Student: The target is a Bro-N domain-containing protein: MSSDTKISIRFFDDREVRAVWDEKNAKWWFSALDIVAVLRDQSDYTKNRNYWKYLKAKFKKETNQVVSGTTQLKLMAADGKKYKSDMLDCEGVIALGKEFPSKKANRFIEWFTYSPESIDGKK

The starting antibody Fv, its heavy (HC) and light (LC) chains each numbered sequentially, is: VH: QVQLQQSGAELSKPGASVKMSCKASGYSFTNFAMHWIKQRPGQGLEWIGYILHLLDSIEYNQNFKDKATLTADKSSSTAYMELSSLTSEDSAVYYCARGDDAIDYWGQGTTLTVSS VL: DIQLTQSPSSLAVSAGDNVTMSCKSSQSFLVPYDGYLDIAWYQQKPGQSPKLLIYWTDTRFSGVPDRFTGSGSGTDFTLTISRVQVEDLAIYYCHQDLVDDTFGGGTKLEIK

Predicted complex (target, then binder):
């Protein structure tokens, strides 16, 4: 069970967001880097990683809600290996989205907040 | 301010077990990994493993899977490491350390001496 | 799986010198979703716990003087200390946490 963490995939505009169910706390956690990729509409891993590093440093300086709600989990990647990944809960995802003043980001937050697919995984 | 206070020095015999502690304060205990690192006298740093508190995920260096057991008590913000079947090779300083983007704060170390 | 090889194993310099030490990894990961290898650098003075100097390859930790500079990419990483001071006497370790956590063997810096 705990060693076999199941990843659930969410889709927004054909971009994948990895999610994990935290049964003990009854909440979903989402890959921060996958959320950044969606919010930036960017497929380049290196650009997304660098931008997330920038945001994380900014949030730590500001004592922002996003940082205080971030934790880590090893997630399976496309190469079949597990990598330590920053994770956000639903409140953290919404707070992160507010840092992106774009129509795409606003559409994502609206979808994320109100769409059953954002919570229940892929259909 | 972040502090990691480790338990005191241990003197043990071969074949015994020892359990040492690391009390964390000044930060949200469950938002950061807790690492354990071994350093033998005059030698380098060896990573033992860590606890990622999300899902109580524990990872071990393969060399320590049969030696070390990592646990944590979230209510007291205390991490524990138990070493079993002690030998003289286990004589070392053991550090607990907090992890996020890197291992950023270290405890003062617990010295374990295993002698016959 | 990722091994870090540090060189030199030791060096001795005069105060005021500039020094460079190397950390080489056995692997590099630059593809999407596989992660990106970054190095952290630690300073351990005699009788003390290690202290974080650099993370994400080139980012100084809070309170670290700007004479400590990290650089590198791929498999080759460098810590540079400009105008070395007497208090920089220490062993320096590199570290990675991409797949598993590993430390390099260390570089001992002595001041003549």
């Amino acid at each position: 069970m705990s060693s076999d963490t199941k990843i659930s995939i969410r889709f927004f505009d054909d971009r994948e967001v990895r999610a994990v169910w935290d049964e003990k706390n009854a909440k979903w956690w989402f890959s921060a880097l996958d959320i950044v990729a969606v919010l930036r509409d960017q497929s380049d891993y290196t650009k997304n990683r660098n931008y997330w590093k920038y945001l994380k440093a900014k949030f730590k300086k500001e004592t922002n809600q996003v940082v205080s709600g971030t934790t880590q989990l090893k997630l399976m990647a496309a190469d079949g290996k597990k990598y330590k990944s920053d994770m956000l809960d639903c409140e953290g995802v919404i707070a992160l989205g507010k840092e992106f003043p774009s129509k795409k980001a606003n559409r994502f937050i609206e979808w994320f907040t109100y769409s059953p697919e954002s919570i229940d995984g892929k259909k | 301010q972040v502090q990691l206070q480790q338990s005191g020095a241990e003197l043990s015999k071969p074949g015994a077990s020892v359990k040492m502690s690391c009390k964390a304060s000044g930060y949200s205990f469950t938002n950061f990994a807790m690492h354990w690192i071994k350093q033998r006298p005059g030698q380098g740093l060896e990573w033992i493993g860590y606890i990622l508190h999300l899902l109580d995920s524990i990872e071990y260096n393969q060399n320590f899977k049969d030696k070390a057991t990592l646990t944590a008590d979230k209510s007291s913000s205390t991490a524990y490491m138990e070493l079993s079947s002690l030998t003289s090779e286990d004589s070392a300083v053991y550090y607990c350390a907090r992890g996020d983007d890197a291992i950023d704060y270290w405890g003062q170390g617990t010295t374990l001496t295993v002698s016959s | 799986d990722i091994q870090l090889t540090q060189s030199p194993s030791s060096l001795a310099v005069s105060a005021g010198d500039n020094v460079t030490m190397s950390c080489k990894s056995s692997q590099s990961f630059l593809v999407p979703y596989d992660g990106y290898l970054d190095i952290a650098w630690y300073q351990q003075k005699p009788g003390q716990s290690p202290k974080l100097l650099i993370y994400w390859t080139d980012t100084r930790f809070s309170g670290v003087p700007d004479r400590f500079t990290g650089s590198g990419s791929g498999t080759d990483f460098t810590l540079t200390i400009s105008r070395v001071q007497v208090e920089d006497l220490a062993i320096y370790y590199c570290h990675q946490d991409l797949v598993d956590d590993t430390f390099g063997g260390g570089t001992k810096l002595e001041i003549k």

Tutor: None of these binders has been made or tested; all structures and binding effects are predictions.

Student: What do HC L54M and HC D100N do?

Tutor: HC L54 rests against target residues W29, T71, L73 and M87, and HC D100 forms a salt bridge with target K60. The mutant is predicted to bind more weakly. Methionine keeps only the W29 packing, and asparagine loses the bridge. Their new backbone hydrogen bonds apparently cannot compensate.

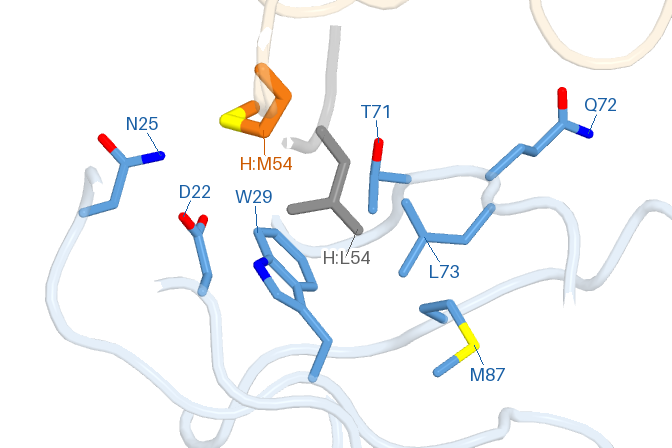
HC L54M near W29, T71 and L73, with the old side chain gray, the new orange and target residues blue. These views use one predicted model apiece and draw its polar contacts as dashes; the text counts only contacts that most of the models share.

Student: What about HC L52Y with LC G35R?

Tutor: HC L52 contacts target L73, while LC G35 grazes Y45 and Y83. This pair is predicted to diminish binding. Tyrosine moves onto T71 and Q72, and arginine leans on Y83. Losing the nonpolar contact with L73 may be one cost.

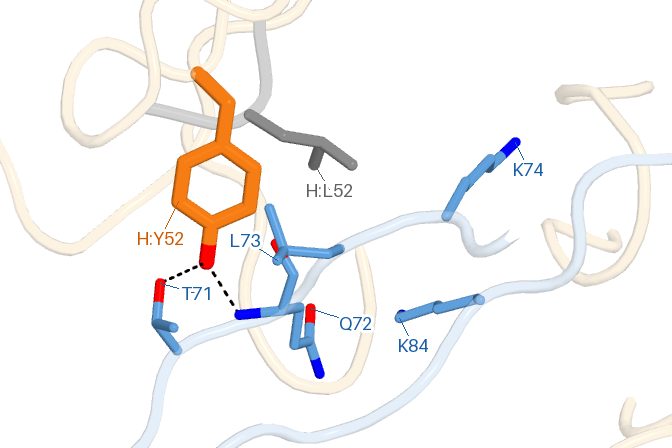
HC L52Y beside target T71, Q72 and L73.

Student: And HC L54M combined with LC G35R?

Tutor: These replace the leucine on the target's W29 patch and the glycine near Y83. Predicted binding is weaker again. Arginine hydrogen-bonds to the K84 backbone, but methionine once more lacks most of leucine's packing, suggesting that the branched shape fits better.

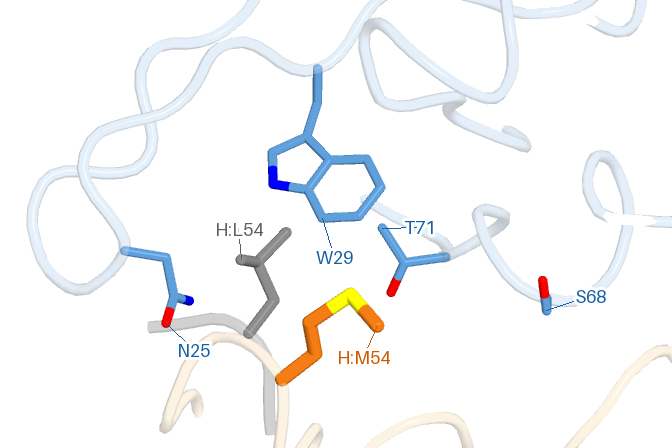
HC L54M near target N25 and W29, with the old binder overlaid on the new pose.

Student: How do LC Y33D and LC Y36P fare?

Tutor: LC Y33 brushes target R18 and nearby residues; LC Y36 lies against Y45 and R49. The design is predicted to bind more weakly, leaving the start as the baseline. Both replacements make only glancing contact, probably lacking the reach of the rings.

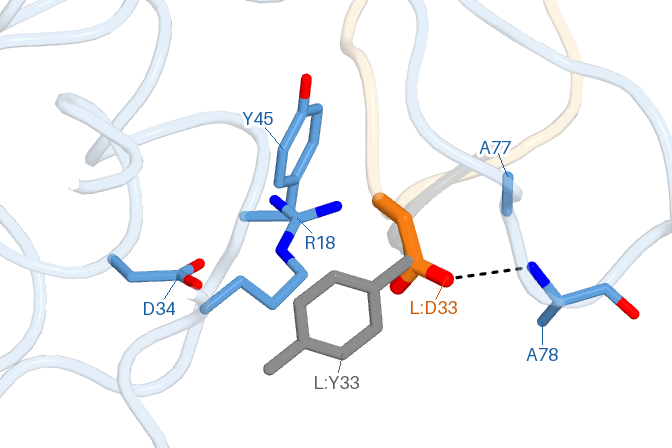
LC Y33D near target R18 and Y45.

Student: What happens with HC S28T and LC D34R?

Tutor: HC S28 has no lasting contact, and LC D34 sits against target Y83. Together the mutations are predicted to boost binding, and both enter the baseline. Threonine stays uninvolved, while arginine packs against R49 despite their shared positive charge. HC T30 gains a backbone hydrogen bond to T71, and HC L52 reaches target K74 and K84. These indirect gains may explain the result, though neither mutation is isolated.

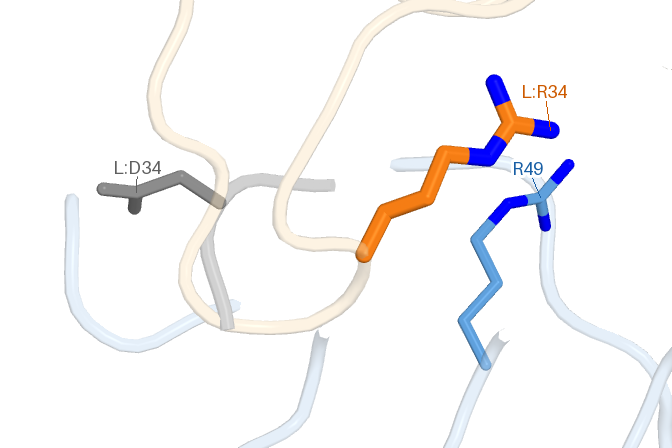
LC D34R beside target R49, with the old binder overlaid on the new pose.

Student: From there, what about HC L55F and LC R34Y?

Tutor: HC L55 touches target V20, D22 and L73, and LC R34 adjoins R49. This version is predicted to bind more tightly and becomes the baseline. The pose shifts, with phenylalanine covering D22, W29, T71 and L73. Tyrosine hydrogen-bonds to R18 and lies against R18, A77 and Y83. Broader aromatic packing and relief of charge repulsion plausibly outweigh the hydrogen bonds lost at HC T30 and HC N31.

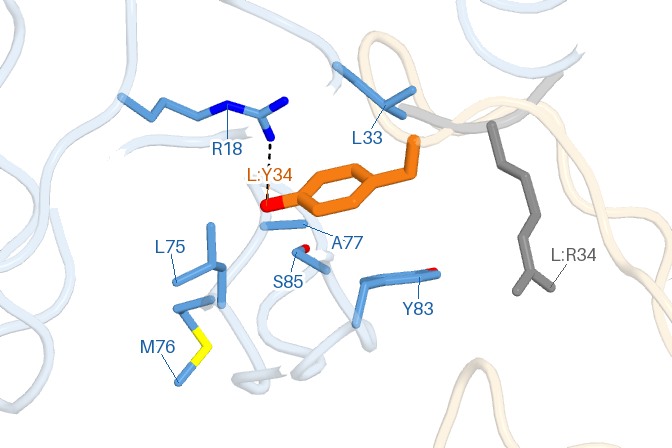
LC R34Y among target R18, A77 and Y83.

Student: What follows from LC Y34D with LC Y36F?

Tutor: LC Y34 has those new contacts, while LC Y36 now packs against target T46, R49 and N50 and hydrogen-bonds to N50 and K53. The pair is predicted to diminish binding sharply. Aspartate forms a salt bridge with R18 but packs only against Y83; phenylalanine, lacking the hydroxyl, keeps only R49. One new charge pair seemingly cannot repay these losses.

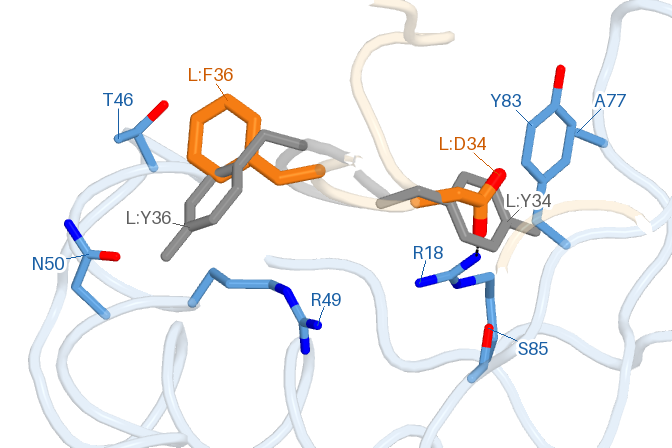
LC Y34D and LC Y36F with target R18, R49, N50 and Y83.

Student: Suppose LC Y36F comes with LC D97S?

Tutor: LC Y36 bonds to target N50 and K53, and LC D97 pairs with K84. Weaker binding is predicted. Phenylalanine settles against W52 and K53 without hydrogen bonds, and serine offers K84 a hydrogen bond in place of a salt bridge. Either polar loss could matter.

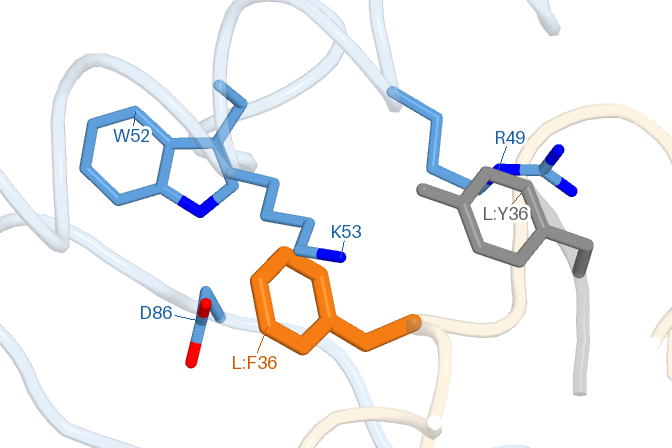
LC Y36F near target W52 and K53, with the old binder overlaid on the new pose.

Student: And HC S57Q plus LC T59V?

Tutor: Neither original residue consistently touches the target. The mutant is predicted to bind far more weakly. Glutamine skims target L73, K74 and K82, and valine makes no stable contact. LC Y36 loses N50 and LC Y33 loses Y45, but the contacts do not readily explain so large a drop.

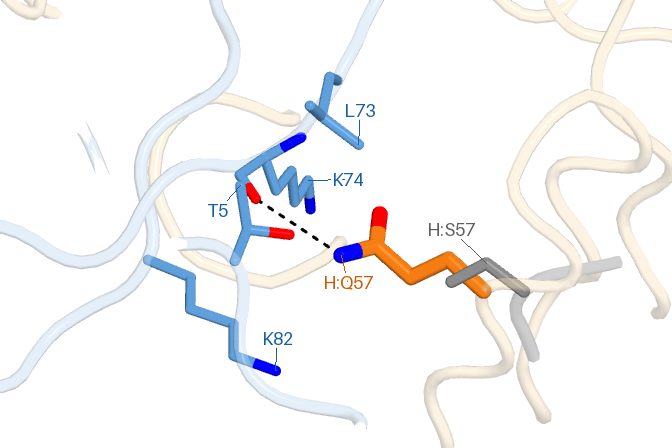
HC S57Q near target L73, K74 and K82.

Student: How does the trial of LC G35S and LC Y36F go?

Tutor: LC G35 lightly touches target Y45 and R49, next to the hydrogen-bonding LC Y36. These mutations are predicted to diminish binding greatly. Serine finds no steady partner, and phenylalanine retains only R49. The missing hydroxyl is again suspect, and the loop may also need glycine's flexibility.

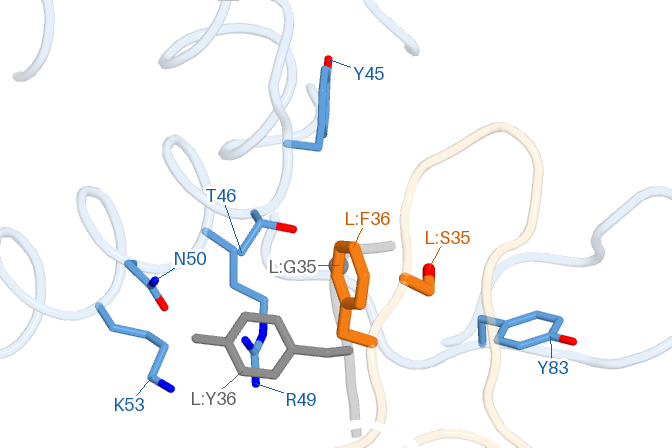
LC G35S and LC Y36F near target Y45, R49, N50 and K53.

Student: What if HC S57Q accompanies LC G35S?

Tutor: The original serine lacks a regular partner, and the glycine only grazes the target. Much weaker binding is predicted. Glutamine meets L73 and hydrogen-bonds to the target's K74 backbone, while the new serine brushes Y45. However, LC Y33 and LC Y36 lose hydrogen bonds to R18 and N50, respectively, suggesting a disturbed loop.

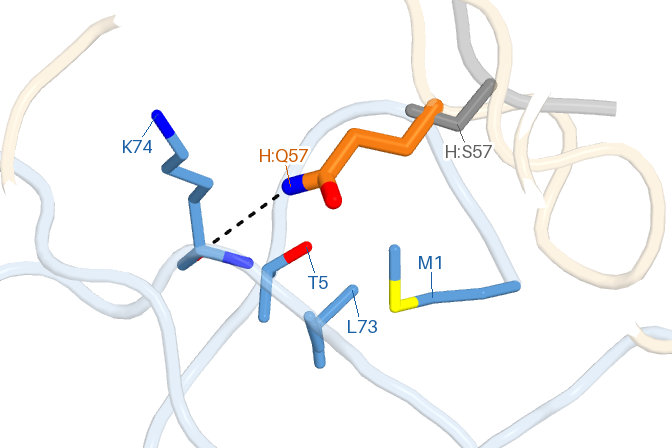
HC S57Q beside target L73 and K74.

Student: What do LC Y34S and LC D97Q give?

Tutor: LC Y34 spans target R18, A77 and Y83; LC D97 bridges to K84. This design is predicted to bind more weakly. In a shifted pose, serine keeps only Y83 and glutamine hydrogen-bonds to K84. The lost ring and lost charge are both plausible causes.

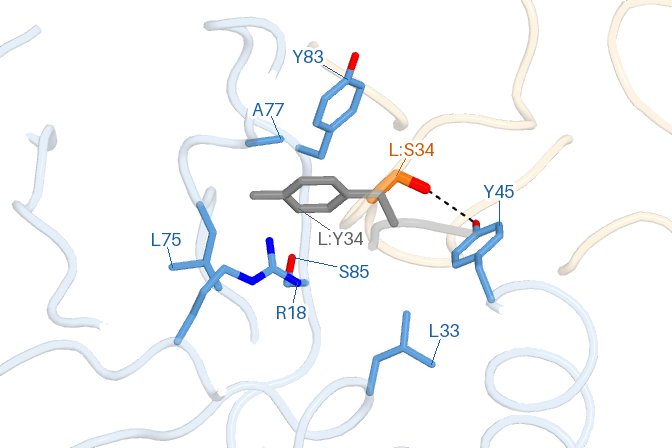
LC Y34S among target R18, A77 and Y83.

Student: How about HC F55I with HC D100Q?

Tutor: HC F55 covers the target's W29 patch, and HC D100 pairs with K60 while making backbone hydrogen bonds to Q72 and K84. Predicted binding diminishes steeply. Isoleucine scarcely reaches the target, and glutamine keeps only the K84 bond. Reduced packing and the broken salt bridge probably contribute.

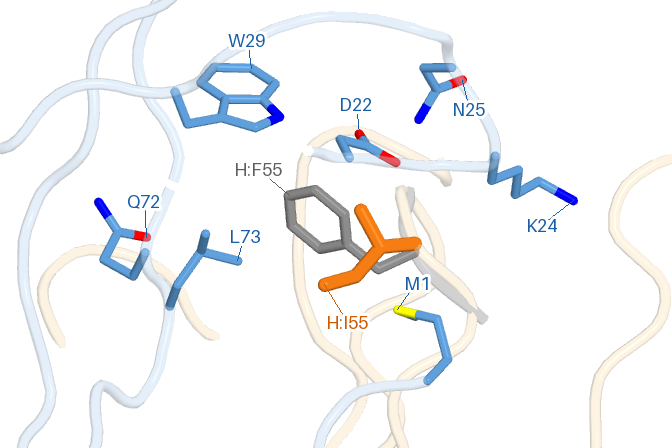
HC F55I near target D22, W29 and L73.

Student: And LC Y33W with LC V99D?

Tutor: LC Y33 touches target Y45 and makes a backbone hydrogen bond to R18; LC V99 rests on K81 and Y83. The combination is predicted to diminish binding. Tryptophan keeps those tyrosine contacts and adds packing with R18, A77 and A78, but aspartate loses K81. Placing a charge against Y83 may cost more than the larger ring gains.

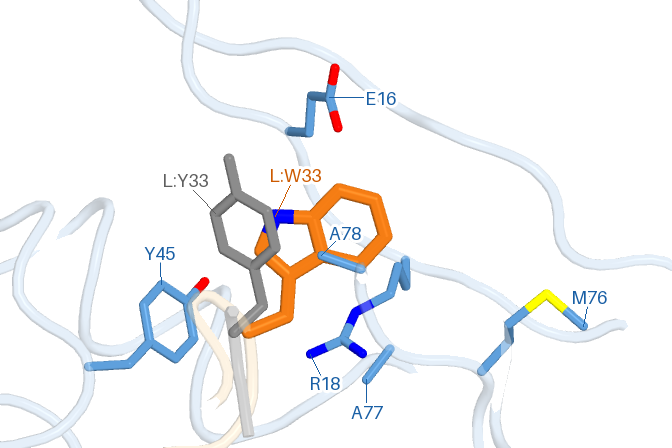
LC Y33W among target R18, Y45, A77 and A78.

Student: What comes of HC Y50D and LC D38Q?

Tutor: HC Y50 lies against target K74, and LC D38 forms salt bridges with R49 and K53. The mutant is predicted to bind much more weakly. Its placement is too uncertain to assign contacts, so blaming the missing ring or bridges is conjecture.

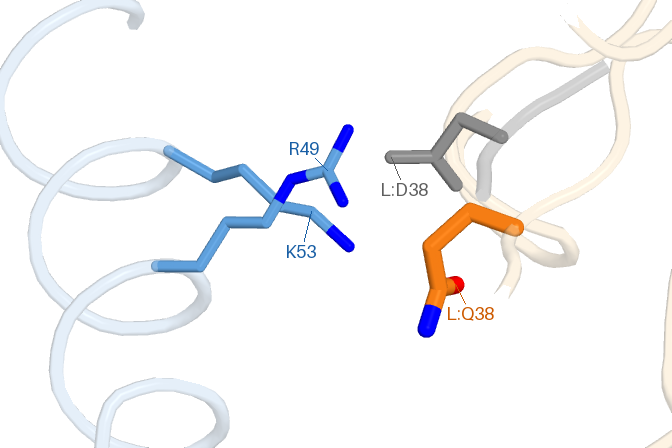
LC D38Q with target R49 and K53.

Student: What about LC V31W and LC D38Y?

Tutor: LC V31 contacts target A77 and Y83, and LC D38 holds its two bridges. Binding is predicted to be far weaker. Tryptophan trades Y83 for A78, and tyrosine merely rests on R49. Although LC D58 picks up a bridge to K53, this basic patch likely prefers an acid at LC position 38.

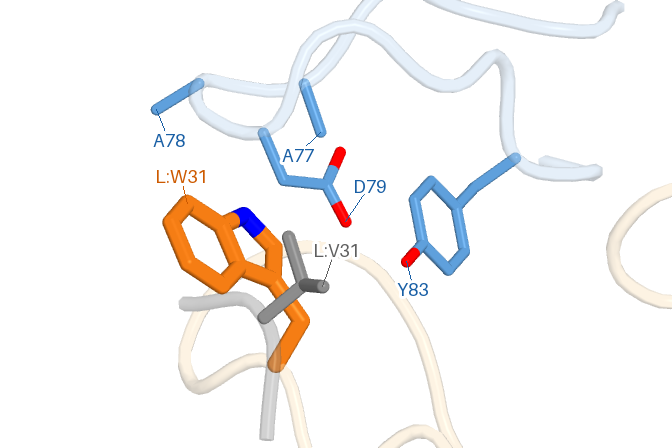
LC V31W near target A77, A78 and Y83.

Student: Which design is best overall?

Tutor: The baseline carrying HC S28T, HC L55F and LC D34Y, the last reached through arginine. It is predicted to bind far more tightly than the start, with a confidently modelled interface: VH: QVQLQQSGAELSKPGASVKMSCKASGYTFTNFAMHWIKQRPGQGLEWIGYILHLFDSIEYNQNFKDKATLTADKSSSTAYMELSSLTSEDSAVYYCARGDDAIDYWGQGTTLTVSS VL: DIQLTQSPSSLAVSAGDNVTMSCKSSQSFLVPYYGYLDIAWYQQKPGQSPKLLIYWTDTRFSGVPDRFTGSGSGTDFTLTISRVQVEDLAIYYCHQDLVDDTFGGGTKLEIK

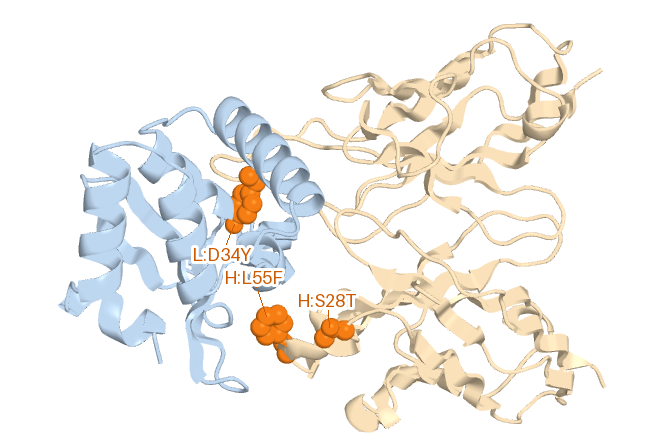
The final complex, with the target pale blue, the binder pale orange and side chains differing from the start as orange spheres.

Student: So what does this target want from a binder?

Tutor: The predictions favor acids facing its basic residues: LC D38 at R49 and K53, LC D97 at K84, HC D100 at K60, and the unmutated HC D101 at K56 and K60.

They also favor close nonpolar packing, with HC L52, HC L54 and HC F55 on the target's W29, T71 and L73 patch, and LC V31 and LC V99 against Y83. Tyrosine suits LC positions 34 and 36, where it both packs and hydrogen-bonds.

They disfavor neutralizing the bridging acids, shrinking those aromatic side chains, removing the LC Y36 hydroxyl, or enlarging LC G35 and HC S57. Because every trial pairs two mutations, each preference at a single position remains an inference.